# Designing a minibinder for small ribosomal subunit protein bS6 from Candidatus Roizmanbacteria

Target: MSTFEFTFLVDDQKSIKAVEDILALYKGKKVTEESLGKRLLEYPIDKKTSAEYFVWQIELDKASVKEFKQKLNFDKVVMRYLLLQKNLKKTLKKAK

Starting design: GPPPEPNPELTEEEYAAIAERFIRFAEKHPELSRKIQEILKSGSPKALRMLKIYFIQYWPPMNQ

Co-folded model of the target and the binder:
């Protein structure tokens, strides 16, 4: 199990449940969640001009990351994301 | 090589190095540069999360 900071943008609240389901499918866990709110995009994506921004701390086996990403991409559940692998010591210090 | 993935997966070390390139990219874009400067002056955890929000939106264009 590794810890990741998962930052993602969605245009539909149903996408949040879909992300949770996909994470659970690959035995991942949501440790914390934060919404940064609905905000304008820097440029239109699929003709959408706004999205809701989320930052989750998740646990996911490193061996499962490729399949997790492939499922997210195939199902088109999020508009954009960053999956950032955290150093456990830095994560505890809440470094950037 | 094949084009980069549209949605990045990075270690903290990789992100730090690429974020420096992103900040230099942003210097060429006055509106984005202003937002980045406000984030860096603040340094709060929420502001630094917003930096990542901008990063993921500009990841495809900065790699084209």
């Amino acid at each position: 199990m590794s810890t990741f900071e998962f930052t993602f943008l969605v245009d539909d609240q149903k996408s949040i449940k879909a992300v949770e389901d996909i994470l659970a499918l690959y035995k991942g866990k949501k440790v914390t969640e934060e919404s940064l709110g609905k905000r304008l995009l820097e440029y239109p994506i699929d003709k959408k001009t706004s999205a809701e921004y989320f930052v989750w701390q998740i646990e996911l086996d490193k061996a499962s990351v490729k399949e997790f990403k492939q499922k997210l991409n195939f199902d088109k559940v999020v508009m954009r994301y960053l999956l950032l692998q955290k150093n456990l010591k830095k994560t505890l210090k809440k470094a950037k | 090589g094949p084009p980069p993935e549209p949605n990045p997966e990075l270690t903290e070390e990789e992100y730090a190095a690429i974020a420096e390139r992103f900040i230099r990219f942003a210097e060429k874009h006055p509106e984005l540069s202003r937002k980045i400067q406000e984030i860096l002056k603040s340094g709060s955890p929420k502001a630094l999360r917003m930096l990542k929000i901008y990063f993921i939106q500009y990841w495809p264009p900065m790699n084209q």

All structures and outcomes here come from computational prediction, and none has been measured in a lab.

## Variant 1: P8M and R49I

Binder P8 rests on target L82 and hydrogen-bonds to L83 through its backbone, while binder R49 touches target V55 and forms a salt bridge with E34. What follows from editing both?

The variant is predicted to bind far worse, with no reliable placement on the target. Losing proline's rigidity or arginine's charge could be responsible.

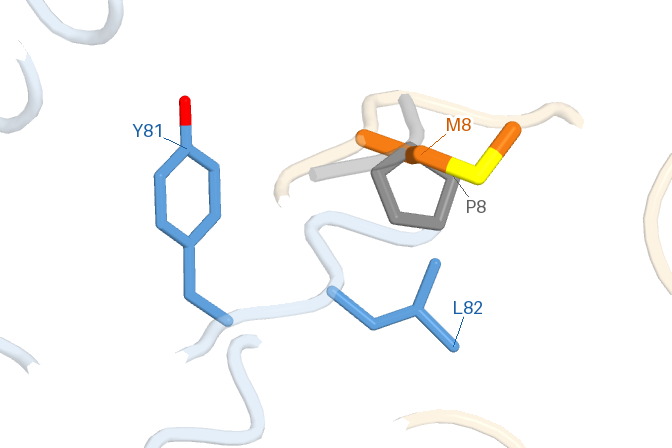
Binder edit P8M beside target Y81 and L82, with the old side chain gray, the new one orange and target residues blue. Dashes in these pictures mark polar contacts in a single prediction; some don't hold up in repeat predictions, and the text doesn't count them.

## Variant 2: Y54K, I56M and P60Y

In the binder's third helix, Y54 touches target E42, I56 lies against target L9 and R80–L82, and P60 grazes target R80. How do three replacements fare?

A much weaker binder is expected. K54 forms a salt bridge with target E42, M56 trades target R80 for T7, and Y60 finds no lasting partner. These contacts do not explain the drop.

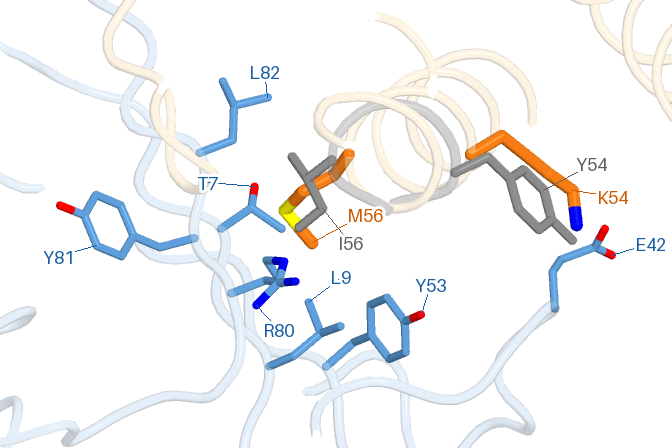
Binder edits I56M and Y54K near target L9, E42 and L82.

## Variant 3: E9V, L48E and Q57M

Binder E9, on a short strand, touches target V65 and L83 and pairs with K69. Binder L48 has no steady contact, while Q57 touches target L9 and hydrogen-bonds with E42, Y43 and Y53. What do these edits bring?

This variant is predicted to bind better and becomes the working design. V9 lies against target K69 and L83, and E48 stays clear. M57 nestles among target L41, E42, Y43 and I45, keeping the backbone bond to Y43. That largely nonpolar patch may suit methionine, although no edit is isolated.

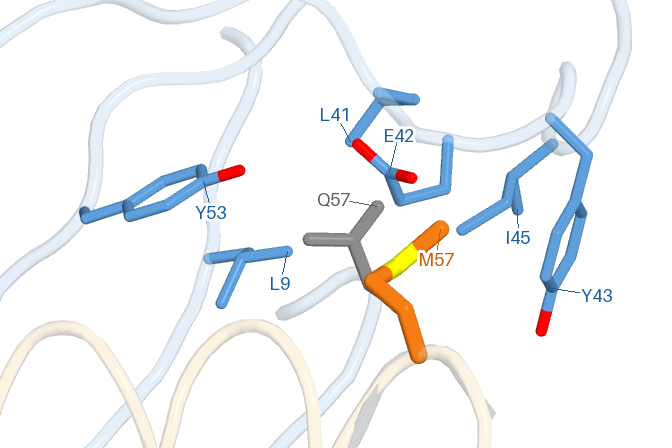
Binder edit Q57M among target L41, E42, Y43 and I45.

## Variant 4: M57L

Binder M57 contacts the target loop at L41–Y43 and I45. How does leucine compare?

Predicted binding is worse. L57 keeps target E42 and Y43 but misses L41 and I45, probably because its shorter, branched chain has less reach.

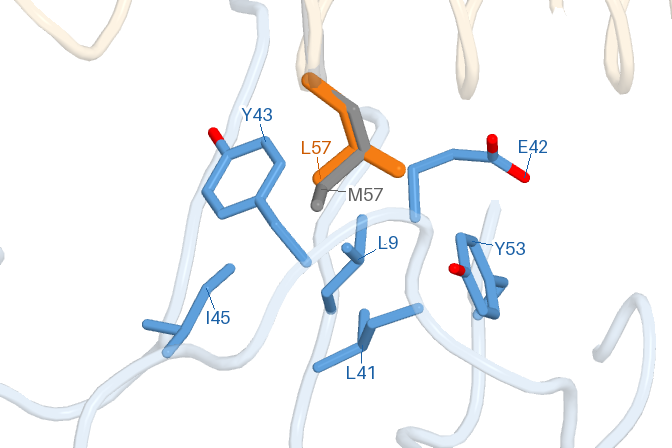
Binder edit M57L near target L41, Y43 and I45.

## Variant 5: E12D and I56M

Binder E12, in the first helix, touches target L84, hydrogen-bonds with the Q85 and N87 backbones and forms a salt bridge with K86. Binder I56 covers target T7, L9 and R80–L82. What changes with D12 and M56?

The variant is predicted to bind about as well, and the working design stays. D12 loses target L84 but keeps the polar bonds, and M56 retains isoleucine's partners. Preserved chemistry likely explains the tolerance, which also hints that I56M was not variant 2's main problem.

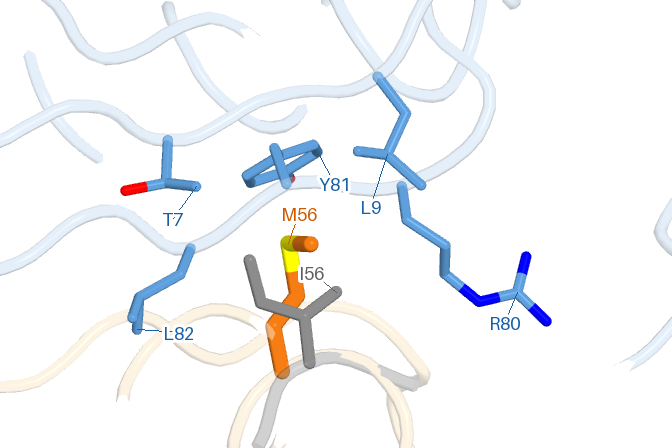
Binder edit I56M near target T7, L9 and L82.

## Variant 6: M50Y

Binder M50 only brushes target L36 and R39. What does a ring do here?

Expected binding is essentially unchanged, so M50 stays. Y50 leans on target R39, but the binder's L10–L82 and K52–E5 packing with the target is lost, perhaps offsetting that contact.

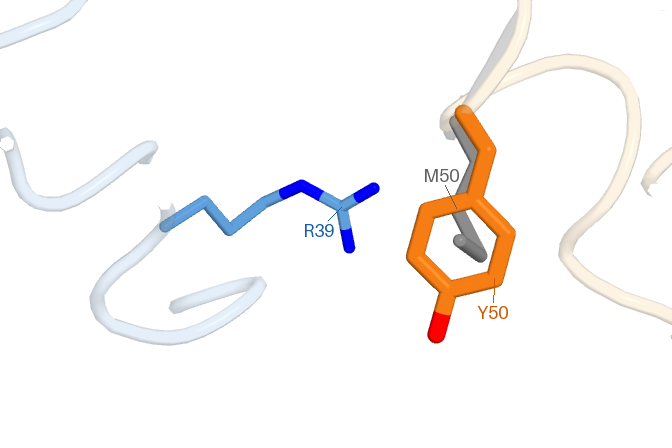
Binder edit M50Y beside target R39.

## Variant 7: N7Y, P8Y and M57R

Binder loop residue N7 touches target R80 and hydrogen-bonds to the Y81 backbone, P8 sits on target L82, and M57 meets the target's L41–I45 loop. What is the effect of two tyrosines and an arginine?

The result is expected to be a far weaker binder, and no dependable complex emerges. The rings may crowd the binder's loop, or arginine may bring charge into a nonpolar patch.

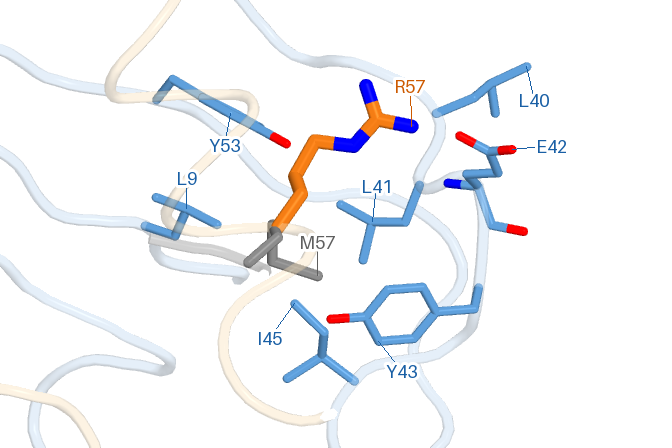
Binder edit M57R near target L41, Y43 and I45.

## Variant 8: M57Y

Binder M57 touches target L41–Y43 and I45. How does tyrosine fare in its place?

It is predicted to bind worse. Y57 keeps those partners, while the hydrogen bond to target E42 passes from binder Y58 to Y54. The contacts offer no clear explanation, though a rigid ring may fit less comfortably than flexible methionine.

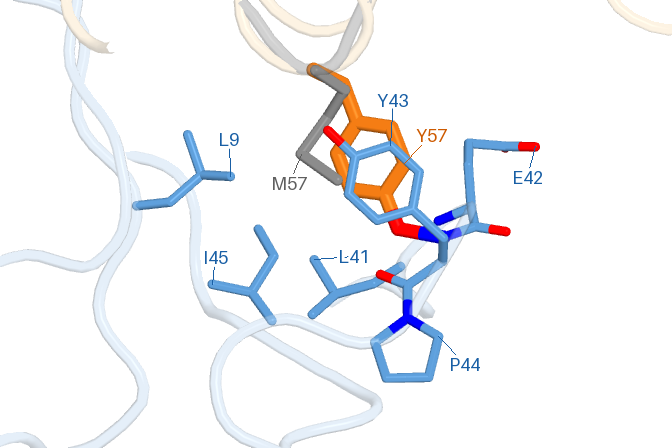
Binder edit M57Y among target L41, Y43, P44 and I45.

## Variant 9: P8V, E12N and K52F

Binder P8 contacts target L82 and L83, E12 holds target L84–N87, and K52 touches target L82 and pairs with E5. What comes of these three edits?

Binding is predicted to be much worse, and the binder's position becomes uncertain. Two salt bridges and a proline go at once, so the cause cannot be singled out.

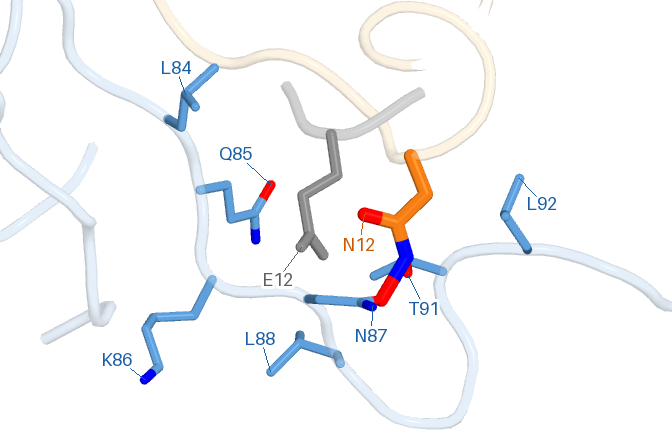
Binder edit E12N near target Q85, K86 and N87.

## Variant 10: P8M

Binder P8 lies on target L82, with its backbone bonded to L83. What does methionine do on its own?

This single edit is predicted to make a far weaker binder. M8 keeps the backbone bond but loses target L82. Proline probably both fits that surface and shapes the approach to the binder's strand. Its removal may also account for much of the decline in variants 1, 7 and 9.

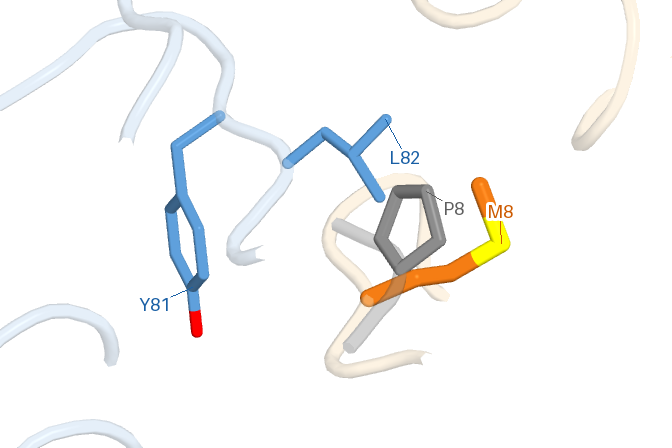
Binder edit P8M beside target Y81 and L82.

## Variant 11: K52Y and Y54R

Binder K52 touches target L82 and forms a salt bridge with target E5, while binder Y54 rests on target E42. What if ring and positive charge change places?

The variant is predicted to bind far worse. Y52 keeps target L82 and hydrogen-bonds to E5, which gains a salt bridge from binder R49. R54 pairs with target E42, which loses its hydrogen bond from binder Y58. Either edit may be responsible, but as in variant 2, a new salt bridge at 54 is no guarantee of improvement.

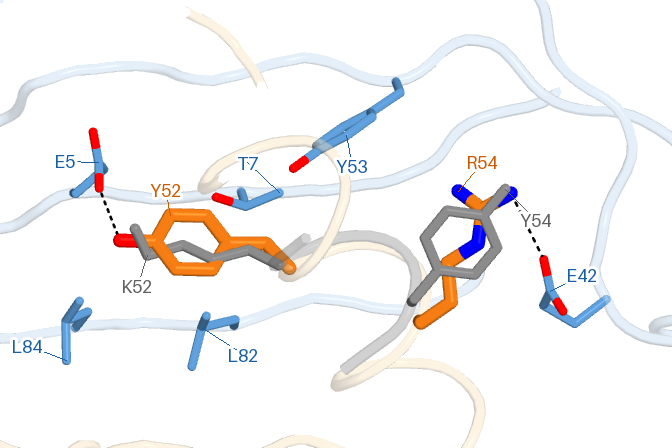
Binder edits K52Y and Y54R near target E5, E42 and L82.

## Variant 12: V9D and K52W

Binder V9 lies against target K69 and L83, and binder K52 against target E5 and L82. How do aspartate and tryptophan compare?

A much weaker binder is expected, with no trustworthy bound arrangement. Aspartate generally suits strands poorly, and tryptophan cannot form lysine's salt bridge, so either could contribute.

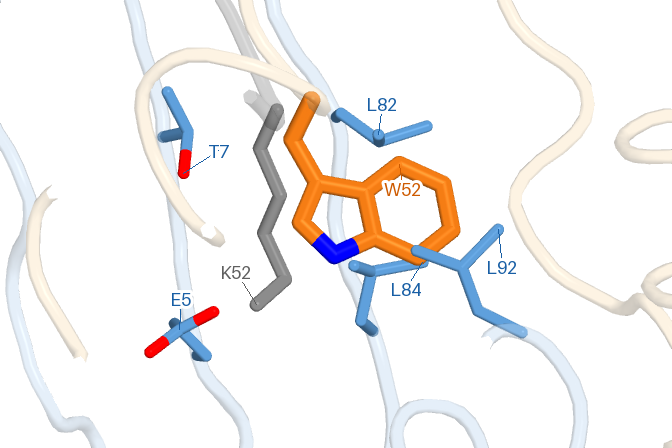
Binder edit K52W near target E5, L82 and L84.

## Variant 13: E12I and R49K

Binder E12 holds target L84–N87, while binder R49 pairs with target E34 and touches V55. What do isoleucine and lysine make of these sites?

The pair is predicted to bind worse. The binder shifts, I12 only grazes target Q85, and K49 has no stable partner. Isoleucine lacks the acidic group, and lysine may lack arginine's reach.

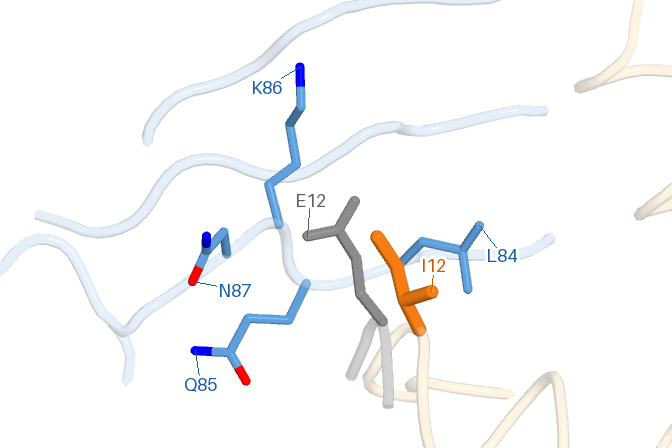
Binder edit E12I near target L84, Q85, K86 and N87.

## Variant 14: P4A and F25Y

Neither binder P4, in the opening loop, nor F25, in the first helix, steadily touches the target. What happens when both change?

The variant is expected to be a stronger binder and becomes the working design. A4 and Y25 also make no steady contact, but binder E12 gains target K90 and binder I53 gains target R39. The effect is presumably indirect.

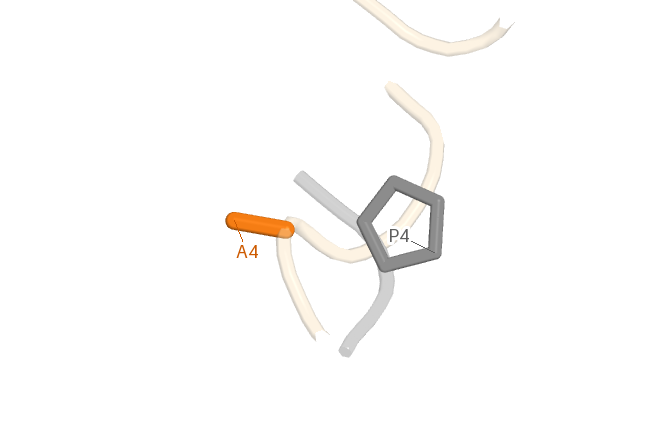
Binder edit P4A, with no target residue close enough to draw.

## Variant 15: P60R

Binder P60, late in the third helix, lightly touches target Y43 and R80. What does arginine do there?

It is predicted to bind better, and R60 enters the working design. R60 lies against target R80 despite their like charges. Elsewhere, binder E5 pairs with target K69, N7 hydrogen-bonds to target N73 and M50 meets target R39, while variant 14's added contacts disappear. Arginines can stack, and removing proline may relax the helix, but the cause is uncertain.

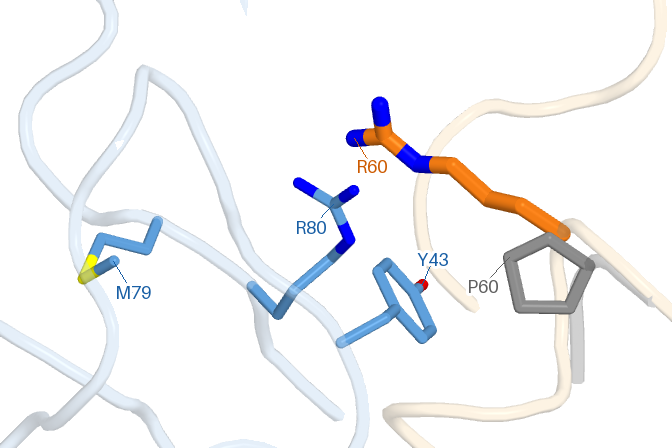
Binder edit P60R near target Y43, M79 and R80.

## Variant 16: E12Q, Y15M and R49K

Binder E12 engages target L84–N87, Y15 touches target L84, and R49 contacts target E34, L36 and V55. How do these replacements fare?

Predicted binding is far worse. The binder shifts, Q12 and M15 touch only target L84, and K49 again finds no steady partner. Losing the salt bridges to target K86 and E34 is a plausible reason, though the edits are not separated.

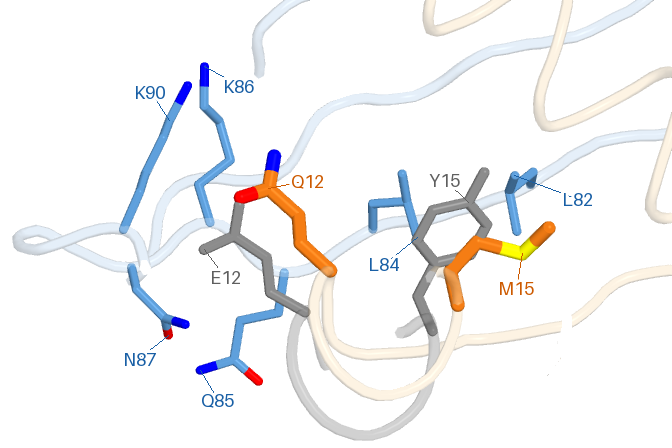
Binder edits E12Q and Y15M near target L84, K86 and N87.

## What this target wants from a binder

The best design is variant 15, carrying P4A, E9V, F25Y, L48E, Q57M and P60R. It is predicted to bind far better than the start, with a confidently modelled interface.

Final design: GPPAEPNPVLTEEEYAAIAERFIRYAEKHPELSRKIQEILKSGSPKAERMLKIYFIMYWRPMNQ

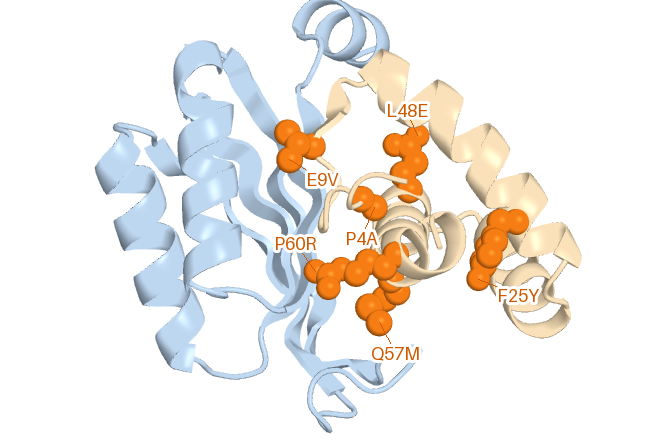
The final complex, with the target pale blue, the binder pale orange and side chains that differ from the start as orange spheres.

The predictions favor a binder whose residues 8–12 pair through their backbone with target L83 and Q85. Proline at 8, resting on target L82, has the clearest support. At 12, an acidic side chain facing target K86 appears preferred.

On the binder's third helix, they favor isoleucine or methionine at 56 against target T7, L9 and L82, flexible methionine at 57 against the target's L41–I45 loop, and arginine over proline at 60. Binder R49 and K52, paired with target E34 and E5, seem worth keeping, as does Y54, although each was only changed alongside other edits.

The predictions argue against replacing binder P8, putting leucine or tyrosine at 57, and, less certainly, placing neutral residues at 12, rings at 52 or positive charges at 54.